# Nanobody substitutions against an Alicyclobacillus PepSY domain-containing protein

The target was a PepSY domain-containing protein from Alicyclobacillus.

Target sequence: MNSSVQVSREALRAAFLASREAYTKKLQKYAKCSPSEAKKVIESAHPNMKIDNLELRNIRTNLVYMATAENDDNRFLVVIDAGNAKVLLDRPLPTHHERVFAGG

Starting nanobody, numbered sequentially rather than by an antibody scheme: QVQLQESGGGLVQAGGSLRLSCAVSGIDVSDADAYWYRQAPGKQRELVAIIPDYGGTNYADSAKGRFTISRDNTKNTVYLQMDNLKPEDTAVYYCNAYVFFLHYWGQGTQVTVSS

Computed backbone of the complex, before any changes:
Amino acid sequence: MNSSVQVSREALRAAFLASREAYTKKLQKYAKCSPSEAKKVIESAHPNMKIDNLELRNIRTNLVYMATAENDDNRFLVVIDAGNAKVLLDRPLPTHHERVFAGG
Amino acid sequence: QVQLQESGGGLVQAGGSLRLSCAVSGIDVSDADAYWYRQAPGKQRELVAIIPDYGGTNYADSAKGRFTISRDNTKNTVYLQMDNLKPEDTAVYYCNAYVFFLHYWGQGTQVTVSS
């Protein structure tokens, strides 16, 4: 997965913050598309699905929006390039039947 | 397939130290939020330490100043350094990784602190 915006670990050292909100605010400065633009792209890719958990994340230096799109039957992980709003990943997730490998 | 394997538990005297390891395969720990939990007999599982993907660590009050969570991305491993151990720290310790909206659990490692 490669996004059009890369944020190095060095650039984020000053954003080593105590909260997710502060980290997200720092990342937002590098994003070239907004959360609402990302949401619209996801809605176009998955019409009539609920979009949940929209987050801005830096994954191996790739700046992306991540969200779930779901209805009664299906749940998808959707990843959007925070630089150009293109879909980078769109794959199914387990619903409520997730298999748990518990040791105890 | 994502797997988490804890190790480094054992019996230790009060005041001693242990380092727990959580070896991760199937995902890159640099992409994950990582957690240590513990569960003592007859008690609910409780959060001990967090190292999120951005690195800002947080600890339960009972662990602050004594425990340190860390991550080695080259070994794909999460650690819990436990110093100045107390009998109250006796529990099974579990690591957890949260990535791509999924939680993955290890099987746990027993830590027993004798007085």
């Amino acid at each position: 997965m490669n996004s059009s915006v890369q944020v190095s670990r060095e650039a984020l050292r000053a954003a080593f913050l105590a909260s997710r909100e502060a980290y997200t605010k720092k990342l937002q400065k590098y994003a070239k598309c907004s959360p609402s633009e990302a949401k619209k792209v996801i809605e176009s890719a998955h019409p009539n699905m609920k979009i949940d958990n929209l987050e801005l994340r830096n994954i191996r230096t790739n700046l992306v929006y991540m969200a779930t799109a779901e209805n009664d039957d299906n749940r998808f992980l959707v990843v959007i390039d925070a630089g150009n709003a293109k879909v980078l990943l769109d794959r199914p997730l387990p619903t409520h039947h997730e298999r748990v490998f518990a040791g105890g | 397939q994502v797997q988490l394997q804890e190790s480094g538990g054992g019996l230790v005297q009060a005041g001693g130290s242990l380092r727990l390891s959580c070896a991760v395969s199937g995902i890159d720990v640099s992409d994950a939020d990582a957690y240590w939990y513990r569960q003592a007999p007859g008690k609910q599982r409780e959060l001990v330490a967090i190292i999120p993907d951005y690195g800002g660590t947080n600890y339960a009050d009972s662990a602050k100043g004594r425990f340190t969570i860390s991550r080695d991305n080259t070994k794909n491993t999460v650690y819990l350094q436990m110093d100045n151990l107390k009998p109250e720290d006796t529990a099974v310790y579990y690591c957890n990784a949260y990535v791509f909206f999924l939680h993955y659990w290890g099987q746990g490692t027993q830590v027993t602190v004798s007085s």

All structures and changes in binding described here were computed, not measured.

## Design 1: F100L

F100L, in the binder's CDR3, was predicted to impair binding. F100 had packed against target strand residues M66 and L77, and the variant could not be placed confidently. Leucine is hydrophobic too, but may cover that surface less well than a flat ring.

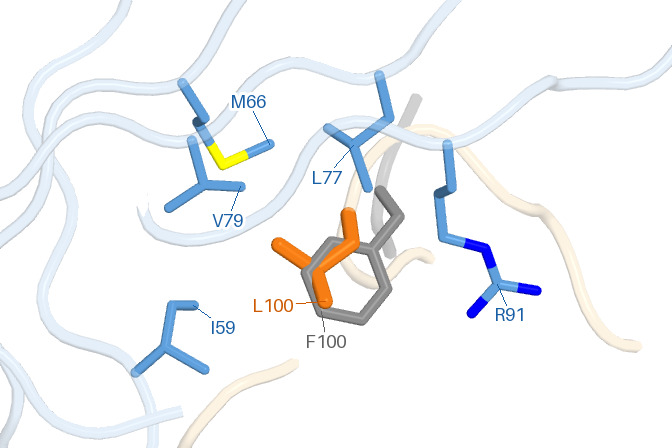
F100L near target M66 and L77, with the old side chain gray, the new one orange and target residues blue. Only one of the repeated predictions is pictured each time, with dashes for its possible hydrogen bonds; the discussion ignores those that don't recur across predictions.

## Design 2: D53G+Y54F

D53G+Y54F brought a large predicted loss. In CDR2, D53 had formed salt bridges with target R20 and R57, while Y54 lay against target L17, S19, R20 and Y23. No reliable pose emerged, and the missing charge and missing hydroxyl could not be judged separately.

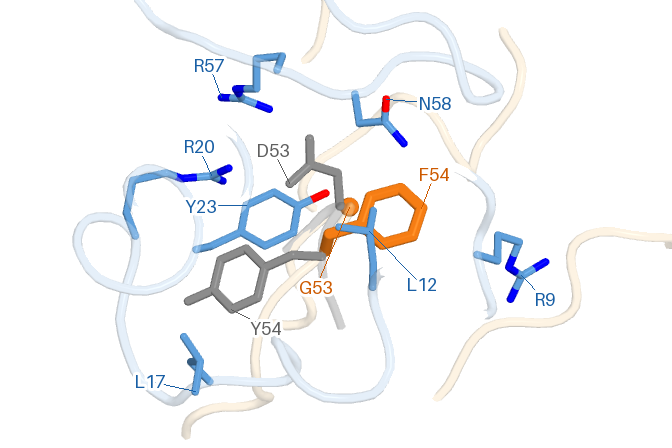
D53G+Y54F overlaid on the earlier pose, near target R20, Y23 and R57.

## Design 3: D33G

With D33G, the nanobody was far less likely to bind, by the model. This CDR1 aspartate had also paired with target R20 and R57. The new pose was uncertain, but glycine offers no charge, suggesting that D53 alone could not satisfy these arginines.

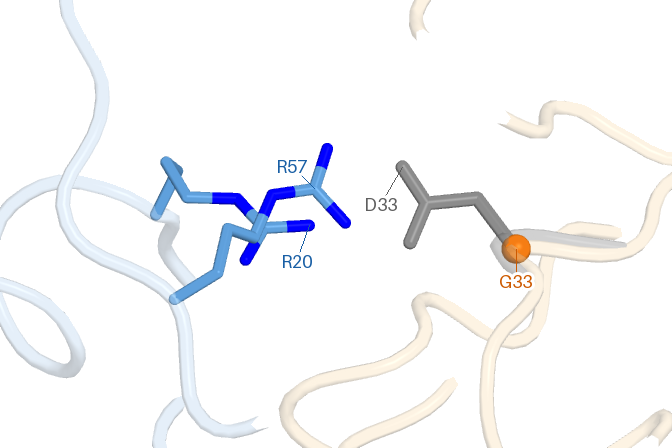
D33G overlaid on the earlier pose, with target R20 and R57.

## Design 4: V99L

V99L was predicted to improve binding and became the incumbent. V99, in CDR3, had made no steady target contact, whereas the longer leucine just grazed target I59 and the pose shifted. So light a touch explains little, and the repositioning may have mattered more.

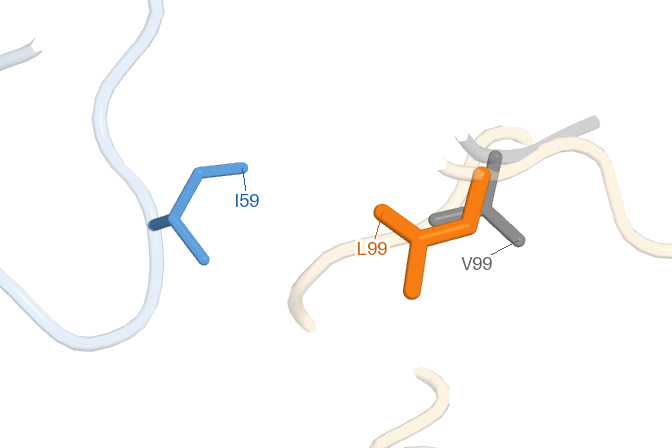
V99L beside target I59.

## Design 5: D53N

D53N was predicted to destabilize the complex severely. The incumbent's D53 paired with target R20 and R57, and the variant had no dependable pose. Asparagine keeps roughly the same size and can still hydrogen-bond, so the negative charge was probably what counted.

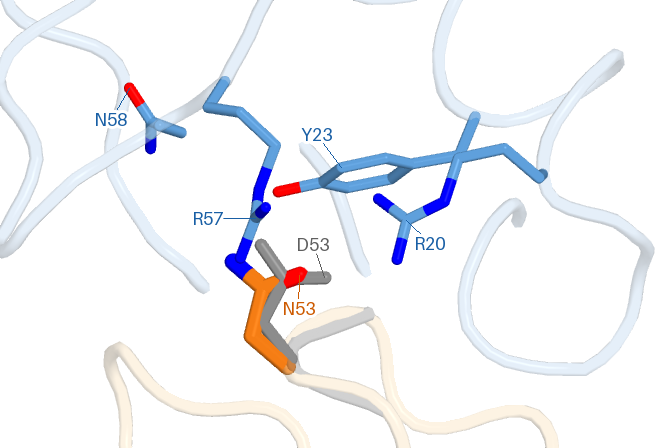
D53N overlaid on the earlier pose, near target R20 and R57.

## Design 6: G56E

G56E gave a large predicted loss. G56, in CDR2, had no steady target contact, and the variant's placement was unresolved, so contacts offered no explanation. Glycine permits backbone angles that other residues resist, which this loop may have needed.

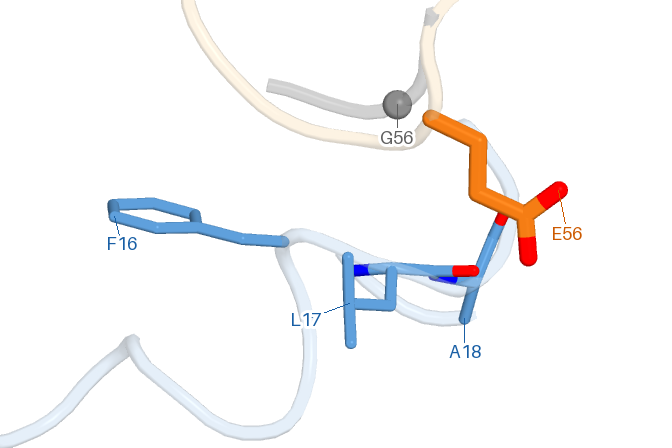
G56E overlaid on the earlier pose, near target F16, L17 and A18.

## Design 7: P52S

The model made P52S much less likely to bind. P52 had only brushed target R20, and serine left no trustworthy pose. Proline restricts the backbone, so its role may have been to hold the neighboring binder residues D53 and Y54 in position.

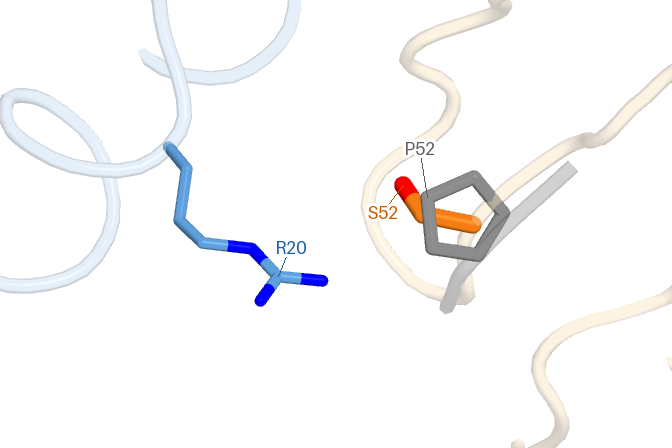
P52S beside target R20.

## Design 8: D53T+F100Y

D53T+F100Y was predicted to impair binding greatly. D53 had bridged target R20 and R57, F100 had rested on target I59, M66 and L77, and the variant could not be positioned with confidence. Losing the charge was a plausible cause given D53N, but this pair could not reveal the tyrosine's own effect.

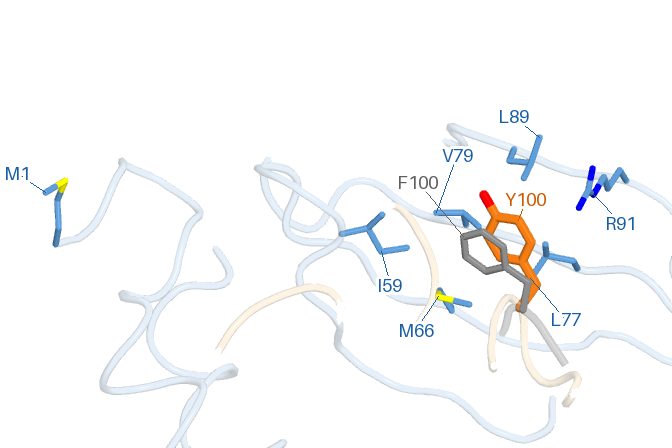
The F100Y part of the design, near target I59, M66 and L77.

## Design 9: G56M

G56M produced a large predicted loss. Again a glycine without steady contacts was replaced, and again the pose was uncertain. With both a charged and a hydrophobic side chain faring badly, the likelier problem was backbone strain or lack of room.

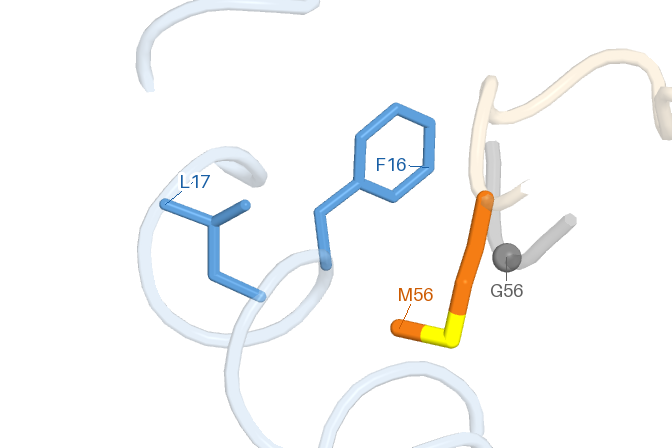
G56M near target F16 and L17.

## Design 10: D28S

D28S left predicted binding about unchanged, and the incumbent stayed. D28, in CDR1, had formed a salt bridge with target loop residue R60, while serine made no steady contact. The bridge seemed dispensable here, perhaps because exposed ion pairs compete with water.

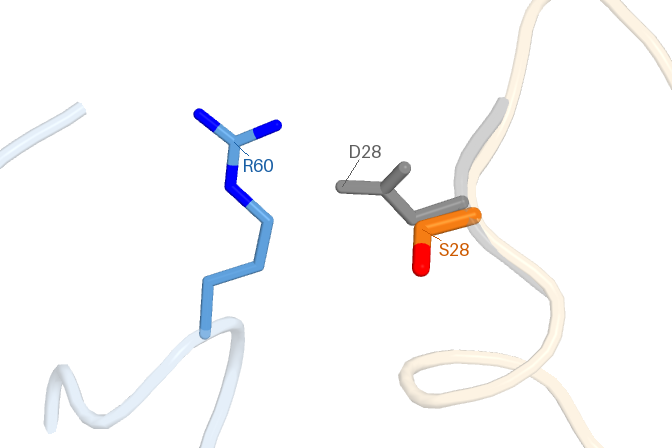
D28S beside target R60.

## Design 11: D33N+Y54A

D33N+Y54A was predicted to destabilize the complex greatly. It neutralized the aspartate paired with target R20 and R57 and removed the ring lying on target S19, R20 and Y23. No convincing pose remained, and either substitution could have been responsible.

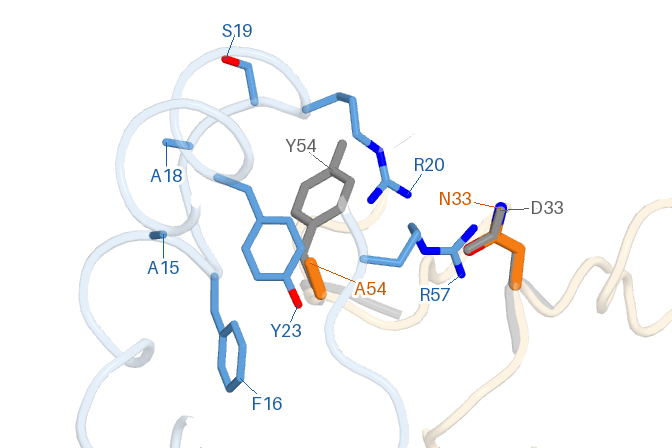
D33N+Y54A overlaid on the earlier pose, near target S19, R20, Y23 and R57.

## Design 12: F100Y

F100Y alone gave a predicted gain and became the incumbent, retaining V99L. Tyrosine kept the packing on target M66 and L77, though not I59, and binder D31 gained a salt bridge with target R9. The hydroxyl had no identified partner, so the benefit may have been indirect. This result also pointed to D53T as the liability in design 8.

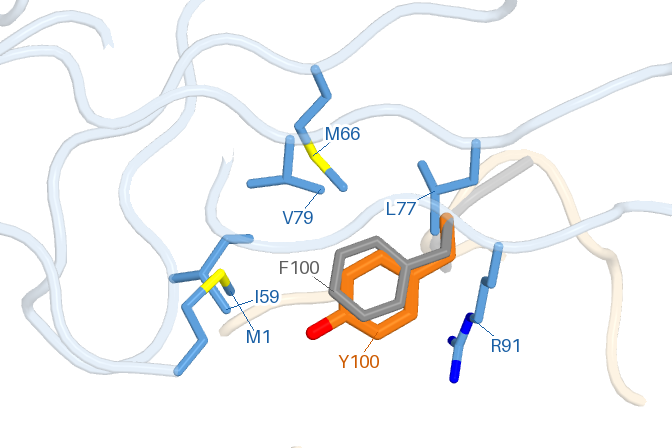
F100Y near target I59, M66 and L77.

## Design 13: S30G+A34M

S30G+A34M was predicted to stabilize the complex, and both CDR1 substitutions joined the incumbent. Glycine gave up the hydrogen bond from S30 to target R9, but binder D28 gained a salt bridge with that arginine. Position 34 made no steady target contact before or after. The loop may have settled differently, though neither substitution could be credited alone.

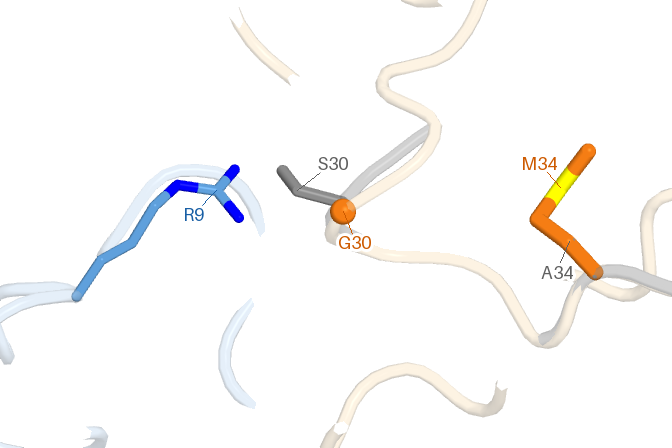
S30G+A34M with target R9.

## Design 14: Y98R

Y98R made binding far less likely, by the model. Y98, in CDR3, had no steady target contact, and the variant's pose was unreliable, leaving the cause open. Arginine might have been repelled by the arginine-rich target face, or the tyrosine might have supported the binder's loop.

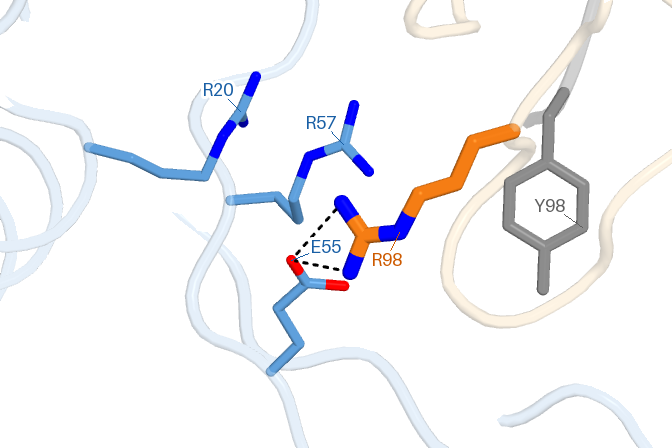
Y98R near target R20, E55 and R57.

## Design 15: Y54F

Y54F on its own resulted in a large predicted loss. Phenylalanine still lay against target S19, R20 and Y23, but the pose moved and binder D28 lost its bridge to target R9. Binder L47 and I50 gained packing on target L12, and binder D33 regained a bridge to target R57, without making up the difference. The hydroxyl evidently mattered, although the contacts did not show why.

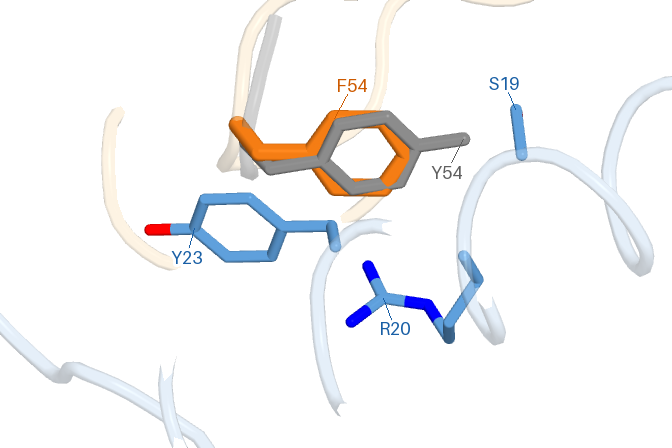
Y54F with target S19, R20 and Y23, the old binder overlaid on the new pose.

## Design 16: G30E+H103Q

G30E+H103Q was predicted to impair binding. Where glycine had made no steady contact, E30 packed on target R9 and formed a salt bridge with it, and binder D53 gained packing on target Y23. Position 103, in CDR3, had no steady contact either way. The added contacts did not account for the loss, which could have come from either substitution.

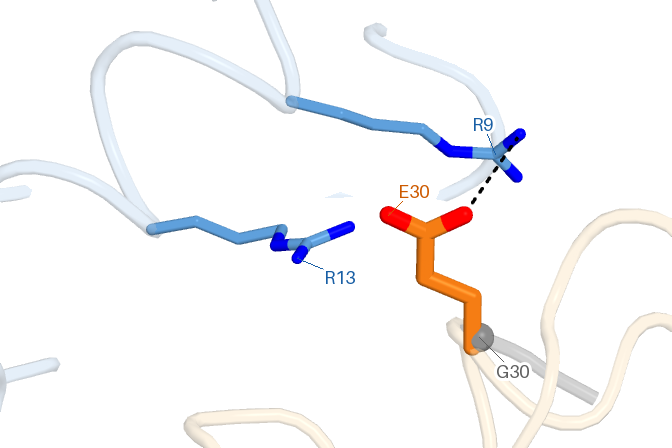
The G30E part of the design, near target R9 and R13.

## Design 17: Y100L+L102Q

Y100L+L102Q led to a large predicted loss. Y100 had covered target M66 and L77, and L102 had packed on target loop residues L93 and P94. The variant had no credible pose. Leucine at 100 had already fared poorly, and polar glutamine seems ill suited to a nonpolar patch, but their shares were not separable.

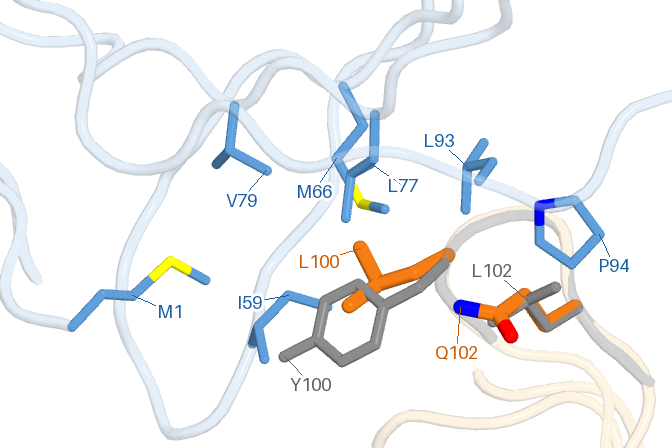
Y100L+L102Q overlaid on the earlier pose, near target M66, L77, L93 and P94.

## Design 18: D28Y

D28Y was predicted to destabilize the complex. By now D28 formed salt bridges with both target R9 and R60, and tyrosine kept only the packing on R60. The pose shifted, and binder D33 picked up a bridge to target R57. Since D28S had been tolerated earlier, the cost may have come from tyrosine's bulk or from losing the newer R9 pairing.

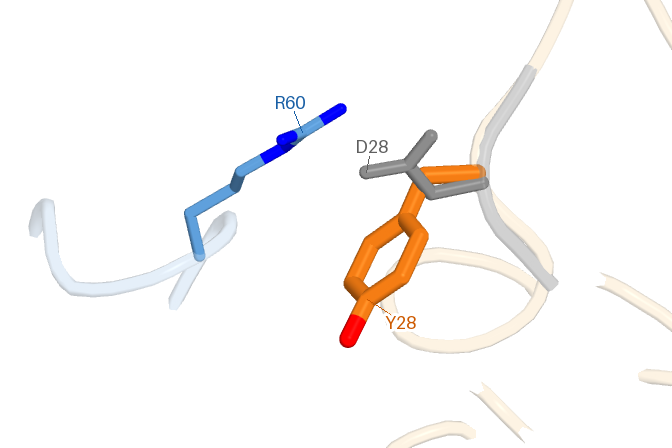
D28Y beside target R60, the old binder overlaid on the new pose.

## Design 19: N58D+Y98R

With N58D+Y98R, the model found the nanobody much less likely to bind. Neither binder N58, in CDR2, nor Y98 had touched the target steadily, and the new pose was uncertain. Y98R alone had caused a large predicted loss, so this showed only that N58D did not rescue it.

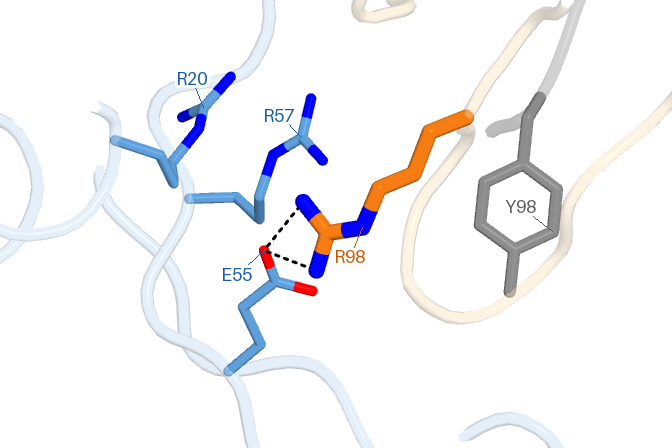
The Y98R part of the design, near target R20, E55 and R57.

## The final sequence and what the target wants

The best design was design 13, carrying S30G+A34M+V99L+F100Y. It was predicted to bind far better than the start, with moderate confidence in the modelled interface.

Final sequence: QVQLQESGGGLVQAGGSLRLSCAVSGIDVGDADMYWYRQAPGKQRELVAIIPDYGGTNYADSAKGRFTISRDNTKNTVYLQMDNLKPEDTAVYYCNAYLYFLHYWGQGTQVTVSS

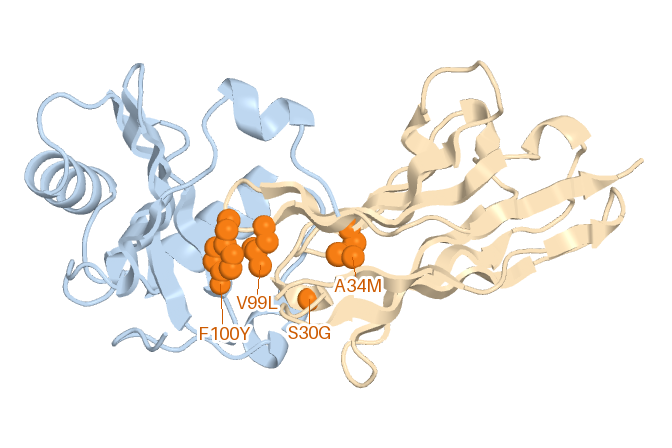
The final complex, with the target pale blue, the binder pale orange and the substituted side chains as orange spheres.

The predictions favored acidic side chains facing the target's arginines, above all binder D53 against R20 and R57, and binder D33 against R20. Binder D28 and D31 both paired with target R9, and D28 also with R60, though it appeared less critical. D31, never varied, also packed on target I59 and hydrogen-bonded to R57 and R60 through backbone atoms.

For packing, the model preferred tyrosine at binder 54, against target S19, R20 and Y23, and at binder 100, against M66 and L77. Binder F101 covered target N53, M66, A67, T68 and L77, and binder L102 met L93 and P94. Both suggested a need for hydrophobic side chains, though neither was tested alone. Leucine was favored over valine at binder 99.

The predictions argued against neutralizing binder D33 or D53, removing the Y54 hydroxyl, or putting leucine at 100 or bulky tyrosine at 28. They also favored keeping binder P52, G56 and Y98, whose replacements were costly despite little or no direct contact with the target.